The target is a DUF2849 domain-containing protein from the bacterium Neokomagataea; the name marks a family of unknown function, and the sequence shown may be one domain of the protein.

Target sequence: MKRALRVGAGEGVVITANRLLDGAIVWLAADDIWLTRMQRANVFEPEAAVERVSALQSRAQSDGVVGIYEIAVRPEETGPMPVTMRERIRAFGPTVHPQFAYTAQEGVGA

The region considered here combines strand residues (G12, A30, R74, P75 and P80) with loop residues (A9 to E11, Q39 to A41, V43 to E45 and E76 to G79). It offers acidic side chains at E11, E45, E76 and E77, basic ones at R40 and R74, and small or nonpolar surface between them. The binder is an antibody Fv, with its heavy variable domain called HC and its light variable domain LC. Residues are numbered sequentially along each chain.

Starting design: VH: EVQLVQSGRGLVRPGGSLRLSCAASGFTFSDYAMSWVRQGPGMGLEWVSTISTSGGDIYYVDSVKGRFTISRDNSKDTLFLHMTSLRAEDTAVYYCAKNLFRNSPFQAFGSWGQGTLVTVSS VL: DIVMTQSPSTLSASVGDRVTITCRASQSISNDLAWYQQKPGKAPKLLMYKASTLHTGVPSRFSGSGSGTEFTLTISSLQTDDFATYYCQKISWKNPTFGPGTKVEIK

Predicted complex (target, then binder):
Amino acid sequence: MKRALRVGAGEGVVITANRLLDGAIVWLAADDIWLTRMQRANVFEPEAAVERVSALQSRAQSDGVVGIYEIAVRPEETGPMPVTMRERIRAFGPTVHPQFAYTAQEGVGA
Amino acid sequence: EVQLVQSGRGLVRPGGSLRLSCAASGFTFSDYAMSWVRQGPGMGLEWVSTISTSGGDIYYVDSVKGRFTISRDNSKDTLFLHMTSLRAEDTAVYYCAKNLFRNSPFQAFGSWGQGTLVTVSS
Amino acid sequence: DIVMTQSPSTLSASVGDRVTITCRASQSISNDLAWYQQKPGKAPKLLMYKASTLHTGVPSRFSGSGSGTEFTLTISSLQTDDFATYYCQKISWKNPTFGPGTKVEIK
């Protein structure tokens, strides 16, 4: 089992899952509503996110979601941006607009 | 164009109450946390309070806890600060400020209102 | 609580000078720092965030550097429009904190 998510200074956390009925990728928004658009995801401090994920596990069945976990994000003017390429692809697909700080080849050393 | 237009100045005695308002336009108000920042005469900037996009999370500087209440009305794109039990040290220009970062609790103040002078004196 | 300090508190300079203002945090804040410019009687104006990212419309003579506990704002060639008070601010979740300010005055 992997350790808890490592979050750098200046990074926040969003909580994500898959909707059980159709497998859609969802993010936890304000008021504990699961939405399909990451731009609306609530950004937590790391410690708060750990507590929130633990509480959400007990609600997973009634919320109709599976695989609740947290990811690290950087705050941007356009919305939260996943730190890792894997999570950026999950949120936005393989193409990222140039105005975001990331490219499809973020890990190449840019 | 982002605009934050604040209510006019207030003069109150110690122990009094006042409600400030800040009308927003030019952006999707409900996508941004909003804050109040104040500046006493000849003083630096002091953050006062922040309210999250939905109003679900609210933070205050310690000196105003229990006396000030921040609120927002997302249907009218308006931010409020209800101040009670006012003290002489609350005398300041109060600015409303829009968070730079969309849908984020990280607070950098991208746009500011014109300021509202609040004077608390006998 | 993280304390922000600035130095110098007041700086006298001439048009054309290179000006450097320092901000220090009592604990590491990574690059979570913003800089503001304020002129008398006016609201503050955001200059940059994330220590070195210029906000839209800010002239390129302004630059920022630093991470962790020490940050600098540099004006490469001071203009008449740049005489103002400059504040740093810790970008934070719950308790953003401003530095005490640095006043840049005409020499």
């Amino acid at each position: 089992m992997k350790r808890a998510l490592r979050v750098g200074a200046g990074e926040g956390v969003v909580i994500t899952a898959n909707r059980l009925l159709d497998g859609a990728i969802v993010w936890l928004a304000a008021d504990d509503i699961w939405l399909t658009r990451m731009q609306r995801a609530n950004v937590f401090e790391p410690e708060a996110a750990v507590e929130r994920v633990s509480a959400l596990q007990s609600r997973a069945q009634s919320d109709g979601v599976v695989g609740i976990y947290e990811i690290a994000v950087r705050p941007e003017e356009t919305g939260p941006m996943p730190v890792t390429m894997r999570e950026r692809i999950r949120a936005f697909g393989p193409t990222v607009h140039p105005q975001f700080a990331y490219t499809a080849q973020e890990g190449v050393g840019a | 164009e982002v605009q934050l237009v604040q209510s006019g100045r207030g003069l109150v005695r110690p122990g009094g109450s006042l409600r400030l308002s800040c009308a927003a336009s030019g952006f999707t108000f409900s996508d941004y946390a909003m804050s109040w920042v104040r500046q006493g005469p000849g003083m630096g900037l002091e953050w006062v309070s922040t309210i999250s996009t939905s109003g679900g999370d609210i933070y205050y500087v310690d000196s105003v806890k229990g006396r000030f209440t921040i609120s927002r009305d997302n249907s009218k794109d308006t931010l409020f600060l209800h101040m009670t039990s006012l003290r002489a040290e609350d005398t300041a220009v109060y600015y409303c400020a829009k968070n730079l970062f969309r849908n984020s609790p990280f607070q950098a103040f991208g746009s500011w209102g014109q300021g509202t002078l609040v004077t608390v004196s006998s | 609580d993280i304390v922000m300090t600035q130095s110098p508190s007041t700086l006298s300079a001439s048009v054309g000078d290179r000006v450097t203002i320092t901000c220090r945090a009592s604990q590491s804040i990574s690059n979570d720092l913003a800089w503001y410019q304020q002129k008398p009687g006016k609201a503050p104006k955001l200059l940059m965030y994330k220590a070195s990212t210029l906000h839209t419309g800010v002239p390129s003579r302004f630059s920022g550097s630093g991470s962790g506990t020490e940050f600098t704002l540099t004006i490469s060639s001071l203009q008449t429009d740049d005489f103002a008070t400059y504040y740093c601010q810790k970008i934070s979740w719950k308790n953003p904190t401003f530095g005490p300010g640095t006043k840049v005055e005409i020499k």

Structures and binding outcomes alike are computed here; none has been measured, and whether any design truly binds is unknown. The starting design has no reliably predicted placement on the target, so its contacts cannot be listed. It serves as the first incumbent.

The first candidate carries four mutations: N103I and F106L in HC CDR3, S30L in LC CDR1 and H55Y in LC CDR2. Together they exchange two polar side chains for aliphatic ones, an aromatic ring for a smaller aliphatic group, and a histidine for a tyrosine. The set is predicted to weaken binding, and the incumbent stays. The new placement is also unreliable, so no contact explains the result and no single mutation can be blamed.

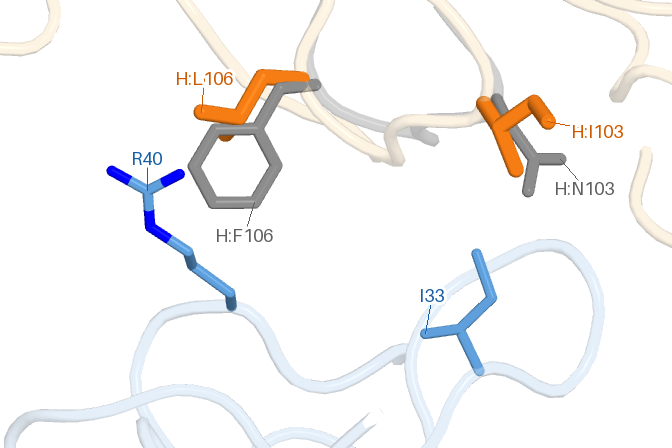
HC N103I and F106L with target residues I33 and R40, the old binder laid onto the new pose; old side chains are gray, new ones orange and target residues blue. In every panel, a dashed line is a polar contact in that particular model; the text counts only contacts that most of the models share.

The next candidate combines F101I and R102D in HC CDR3 with S30L and D32Y in LC CDR1. The HC loop loses a ring and swaps a positive charge for a negative one, while the LC loop loses a negative charge and gains bulk. The incumbent survives, since this combination is predicted to weaken binding. Its placement remains uncertain, and the four effects cannot be separated.

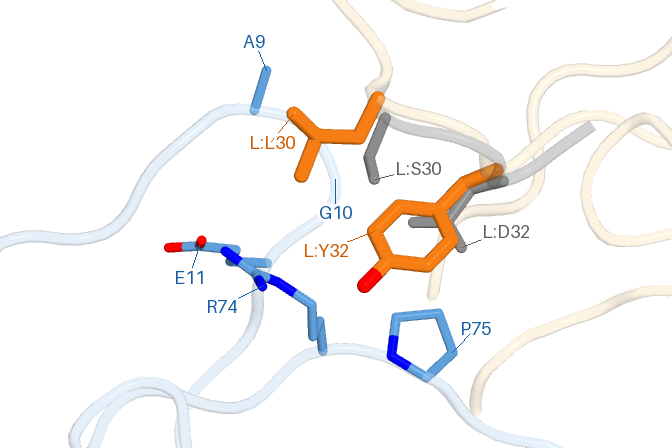
LC D32Y and S30L with target residues A9, G10, E11, R74 and P75, the old binder laid onto the new pose.

A single mutation follows, D31Q in HC CDR1, replacing an acid with a neutral amide of greater length. What D31 touches in the incumbent is not reliably known. The mutation is predicted to leave binding about unchanged, and the incumbent is kept. Q31 only grazes the target's R40; an uncharged amide probably gains little from so slight a contact with a basic residue.

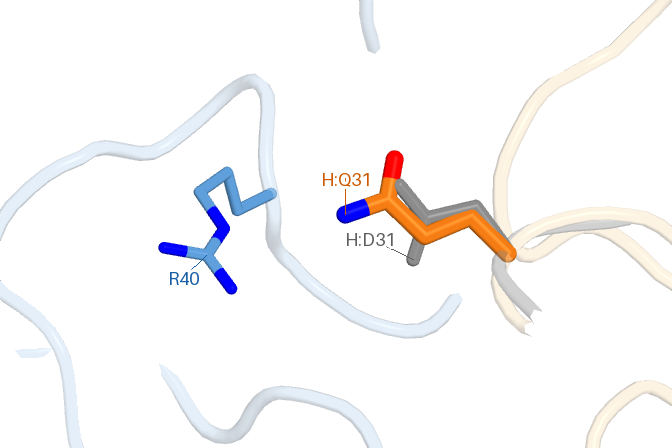
HC D31Q beside target residue R40, the old binder laid onto the new pose.

F101W, in HC CDR3, keeps an aromatic side chain but makes it larger. The contacts of F101 are still undefined at this stage. Tryptophan here is predicted to weaken binding, so F101 remains in the incumbent. No dependable contact emerges for W101 either; its extra bulk may be hard to accommodate, though the model cannot show this.

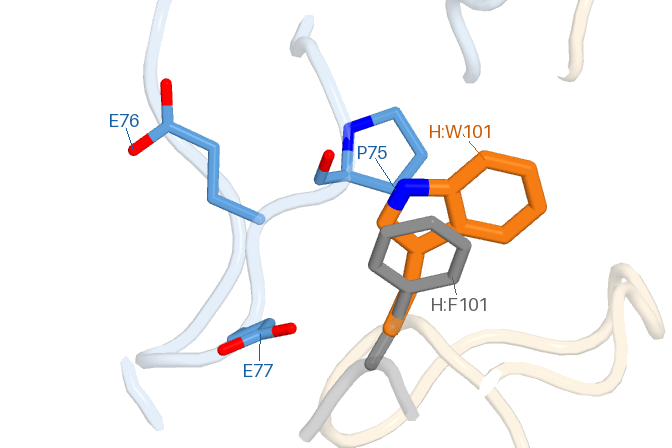
HC F101W with target residues P75, E76 and E77.

At the neighboring HC CDR3 position, R102E reverses the charge from positive to negative. The incumbent's R102 has no contact that can be named with confidence. This mutation, too, is predicted to weaken binding, and it is not carried forward. The placement stays unreliable, but a negative charge is a plausible liability near a surface rich in glutamates.

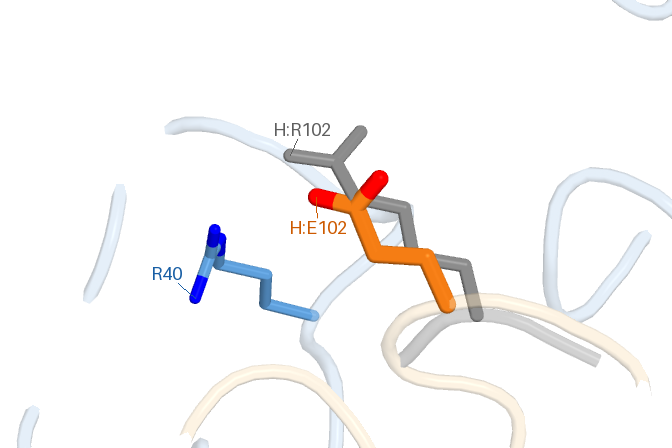
HC R102E with target residue R40, the old binder laid onto the new pose.

S30A, in LC CDR1, removes only a hydroxyl group. Any contact made by S30 is unresolved in the incumbent. Binding is predicted to stay about the same, and the incumbent is retained. A30 has no dependable contact; the simplest inference is that the hydroxyl contributes little.

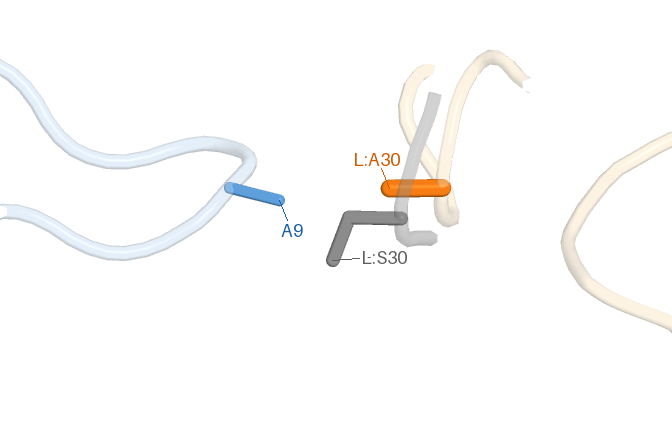
LC S30A beside target residue A9.

N103E, in HC CDR3, replaces a neutral amide with a longer, negatively charged side chain. N103 has no securely placed partner in the incumbent. The candidate is predicted to weaken binding and is set aside. E103 is no better defined, so the cause stays open, although the added negative charge may be unwelcome.

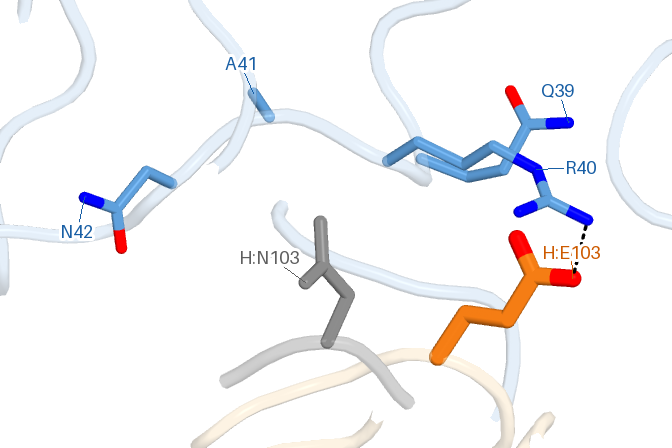
HC N103E with target residues Q39, R40, A41 and N42.

Another candidate makes four changes at once: R102N, S104K and F106N in HC CDR3, and S30K in LC CDR1. It moves one positive charge out of the HC loop and another in, removes a ring, and adds a lysine to LC. The combination is predicted to weaken binding, leaving the incumbent in place. With no trustworthy contacts before or after, the loss cannot be assigned to any one of them.

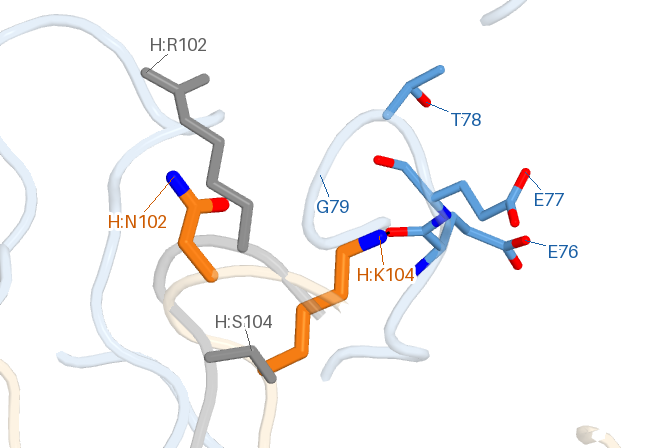
HC R102N and S104K with target residues E76, E77, T78 and G79, the old binder laid onto the new pose.

F101H returns to the middle of HC CDR3 and replaces phenylalanine with a smaller, more polar ring. The incumbent still gives no reliable contacts for F101. Histidine is predicted to weaken binding, and F101 is kept. H101 has no dependable contacts; its polarity may suit this position poorly.

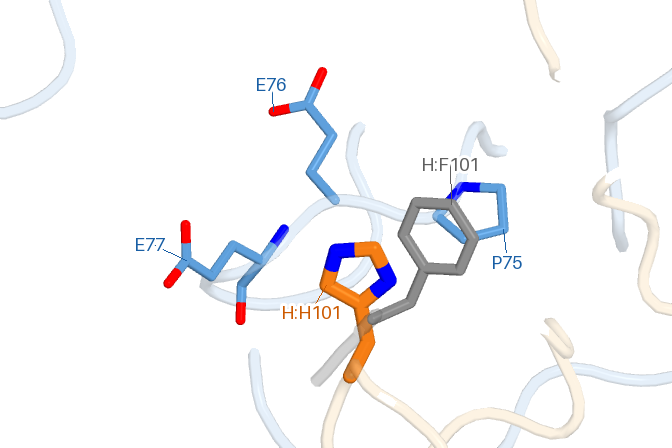
HC F101H with target residues P75, E76 and E77.

R102L, again in HC CDR3, exchanges a long, charged side chain for a compact nonpolar one. As before, nothing certain can be said about what R102 touches. The mutation is predicted to strengthen binding, and R102L becomes the new incumbent. L102 now rests against the target's T78 and G79. A nonpolar side chain probably suits this small, uncharged patch better than arginine does.

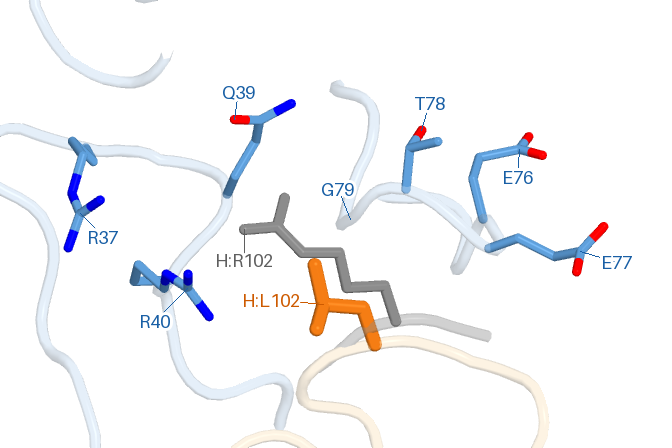
HC R102L with target residues R37, Q39, R40, E76, E77, T78 and G79.

D31Y revisits HC CDR1. In the incumbent, D31 forms a salt bridge with the target's R40, and the mutation gives up that charge for a large aromatic ring. It is predicted to strengthen binding, so Y31 is carried forward. Y31 lies against R40, and elsewhere LC W93 gains contacts with P46 and P75. An aromatic face can pair favorably with arginine, which may offset the lost salt bridge.

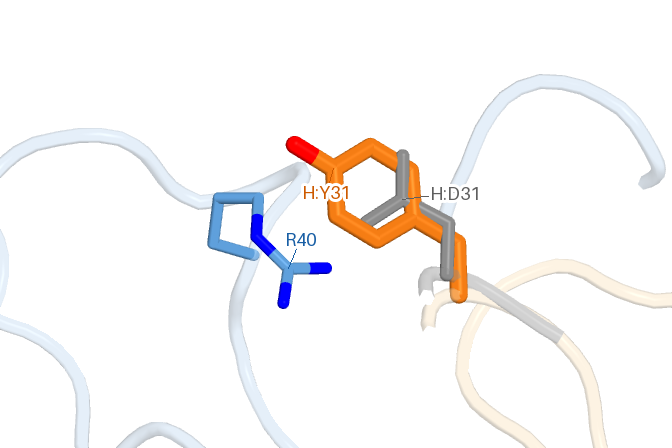
HC D31Y beside target residue R40.

D32A, in LC CDR1, removes an acidic side chain that only brushes A9 and G10. With alanine in its place, the candidate is predicted to strengthen binding and becomes the incumbent. A32 keeps just a light touch on G10. Contacts shift elsewhere: the HC N103 side chain now hydrogen-bonds to the backbone of A41, and HC F106 reaches E11 and G12, while N103 loses a backbone-to-backbone hydrogen bond with V43, and both HC S104 on V43 and LC W93 on E11 lose contact. A small, neutral residue may simply fit better here.

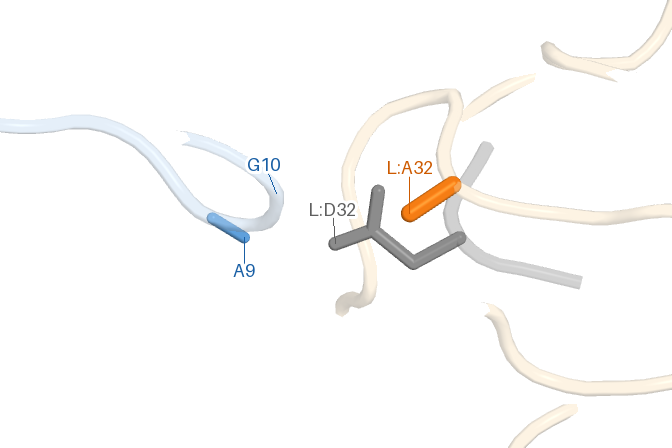
LC D32A with target residues A9 and G10.

The next candidate alters four positions: S30Y in HC CDR1, L100A and N103F in HC CDR3, and Y49I in the LC framework. In the incumbent, S30 lightly touches R40 and L100 lies against E77. The N103 side chain hydrogen-bonds to the backbone of Q39 and A41 and also contacts R40, while Y49 both hydrogen-bonds to E77 and lies against it. The set is predicted to weaken binding greatly, and the incumbent holds. No reliable placement survives. Losing polar groups at N103 and Y49 could contribute, but the mutations are not tested separately.

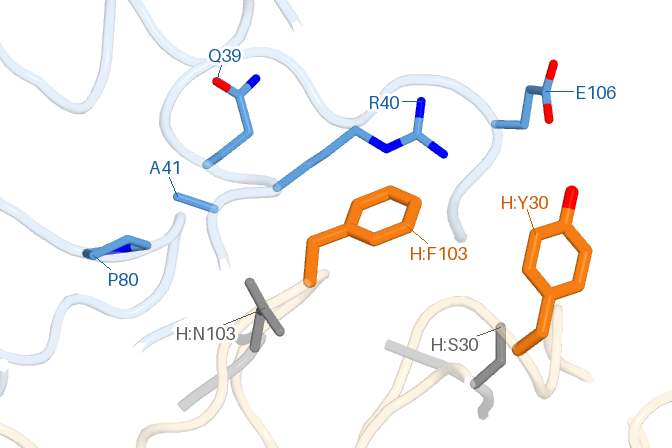
HC N103F and S30Y with target residues Q39, R40, A41, P80 and E106.

W93F, in LC CDR3, trims a large aromatic side chain to a smaller one. W93 covers V43, F44 and E45 in the incumbent. Phenylalanine is predicted to weaken binding greatly, and W93 is retained. F93 still meets F44 and E45 but no longer V43, and LC K50 loses its hydrogen bond to the backbone of P75. The smaller ring probably covers too little of this surface.

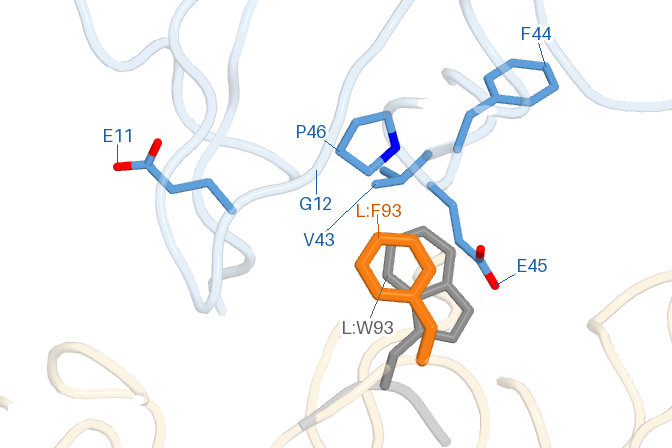
LC W93F with target residues E11, G12, V43, F44, E45 and P46.

F101Y adds a single hydroxyl group to the HC CDR3 phenylalanine, which lies against P75 and E76. Even this small change is predicted to weaken binding greatly, so the incumbent again stands. Y101 keeps both contacts. Nearby, N103 exchanges its side-chain hydrogen bond to the A41 backbone for a backbone-to-backbone one with V43, and LC K50 loses its hydrogen bond to the P75 backbone. The added polar group may disturb the fit, but the contacts do not fully explain so large a loss.

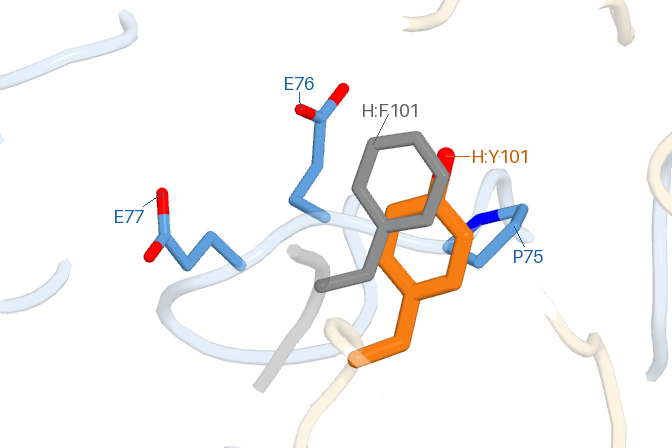
HC F101Y with target residues P75, E76 and E77.

One further candidate joins Y31D in HC CDR1, G56R in HC CDR2, N31D in LC CDR1 and H55Y in LC CDR2. Before the change, HC Y31 lies against R40 and LC H55 brushes E77, while HC G56 and LC N31 have no lasting target contact. The combination is predicted to strengthen binding and becomes the incumbent. HC D31 forms a salt bridge with R40, R56 grazes A30, Y55 still brushes E77, and LC D31 touches nothing consistently. The restored charge pairing may help, but the gain belongs to the set.

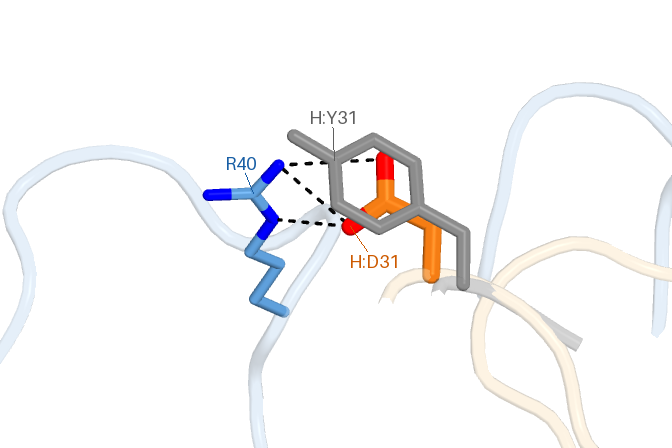
HC Y31D beside target residue R40.

This last incumbent is the best design overall, with binding predicted to be far stronger than at the start and a confidently modelled interface. It differs from the starting design by G56R and R102L in HC, and N31D, D32A and H55Y in LC.

Final design: VH: EVQLVQSGRGLVRPGGSLRLSCAASGFTFSDYAMSWVRQGPGMGLEWVSTISTSGRDIYYVDSVKGRFTISRDNSKDTLFLHMTSLRAEDTAVYYCAKNLFLNSPFQAFGSWGQGTLVTVSS VL: DIVMTQSPSTLSASVGDRVTITCRASQSISDALAWYQQKPGKAPKLLMYKASTLYTGVPSRFSGSGSGTEFTLTISSLQTDDFATYYCQKISWKNPTFGPGTKVEIK

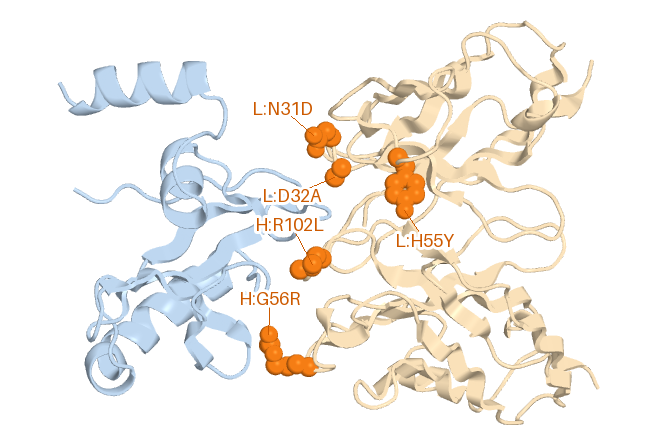
The whole final complex, with the target pale blue, the binder pale orange, and the side chains that differ from the start shown as orange spheres.

Taken together, the predictions favor a binder that centers HC CDR3 on this site. Position 101 calls for phenylalanine against P75 and E76: tryptophan, histidine and tyrosine each lose alone, and isoleucine appears only in a losing combination. Position 102 favors leucine, which meets Q39, T78 and G79; arginine and glutamate do worse, as do the sets containing aspartate or asparagine. N103 is best left as a neutral amide able to reach the backbone of Q39 and A41, since glutamate loses alone. F106, beside G10, E11 and P75, also seems worth keeping, although its replacements are tested only in mixtures.

On LC, W93 needs its full size over V43, F44 and E45. Small residues suit the area near A9 and G10: alanine is favored at position 32, and serine or alanine serves at position 30. K50 and K94 form salt bridges with E76 and E45, and Y49 hydrogen-bonds to E77; these contacts argue for keeping all three, though none is tested alone. Opposite R40, HC position 31 accepts either an acid or an aromatic ring. The changes to avoid are extra polarity at HC 101, negative charge at HC 102 or 103, and a smaller ring at LC 93. The benefits of HC R56, LC D31 and LC Y55 remain unresolved because they arrive together, and Y55 also appears in a losing set.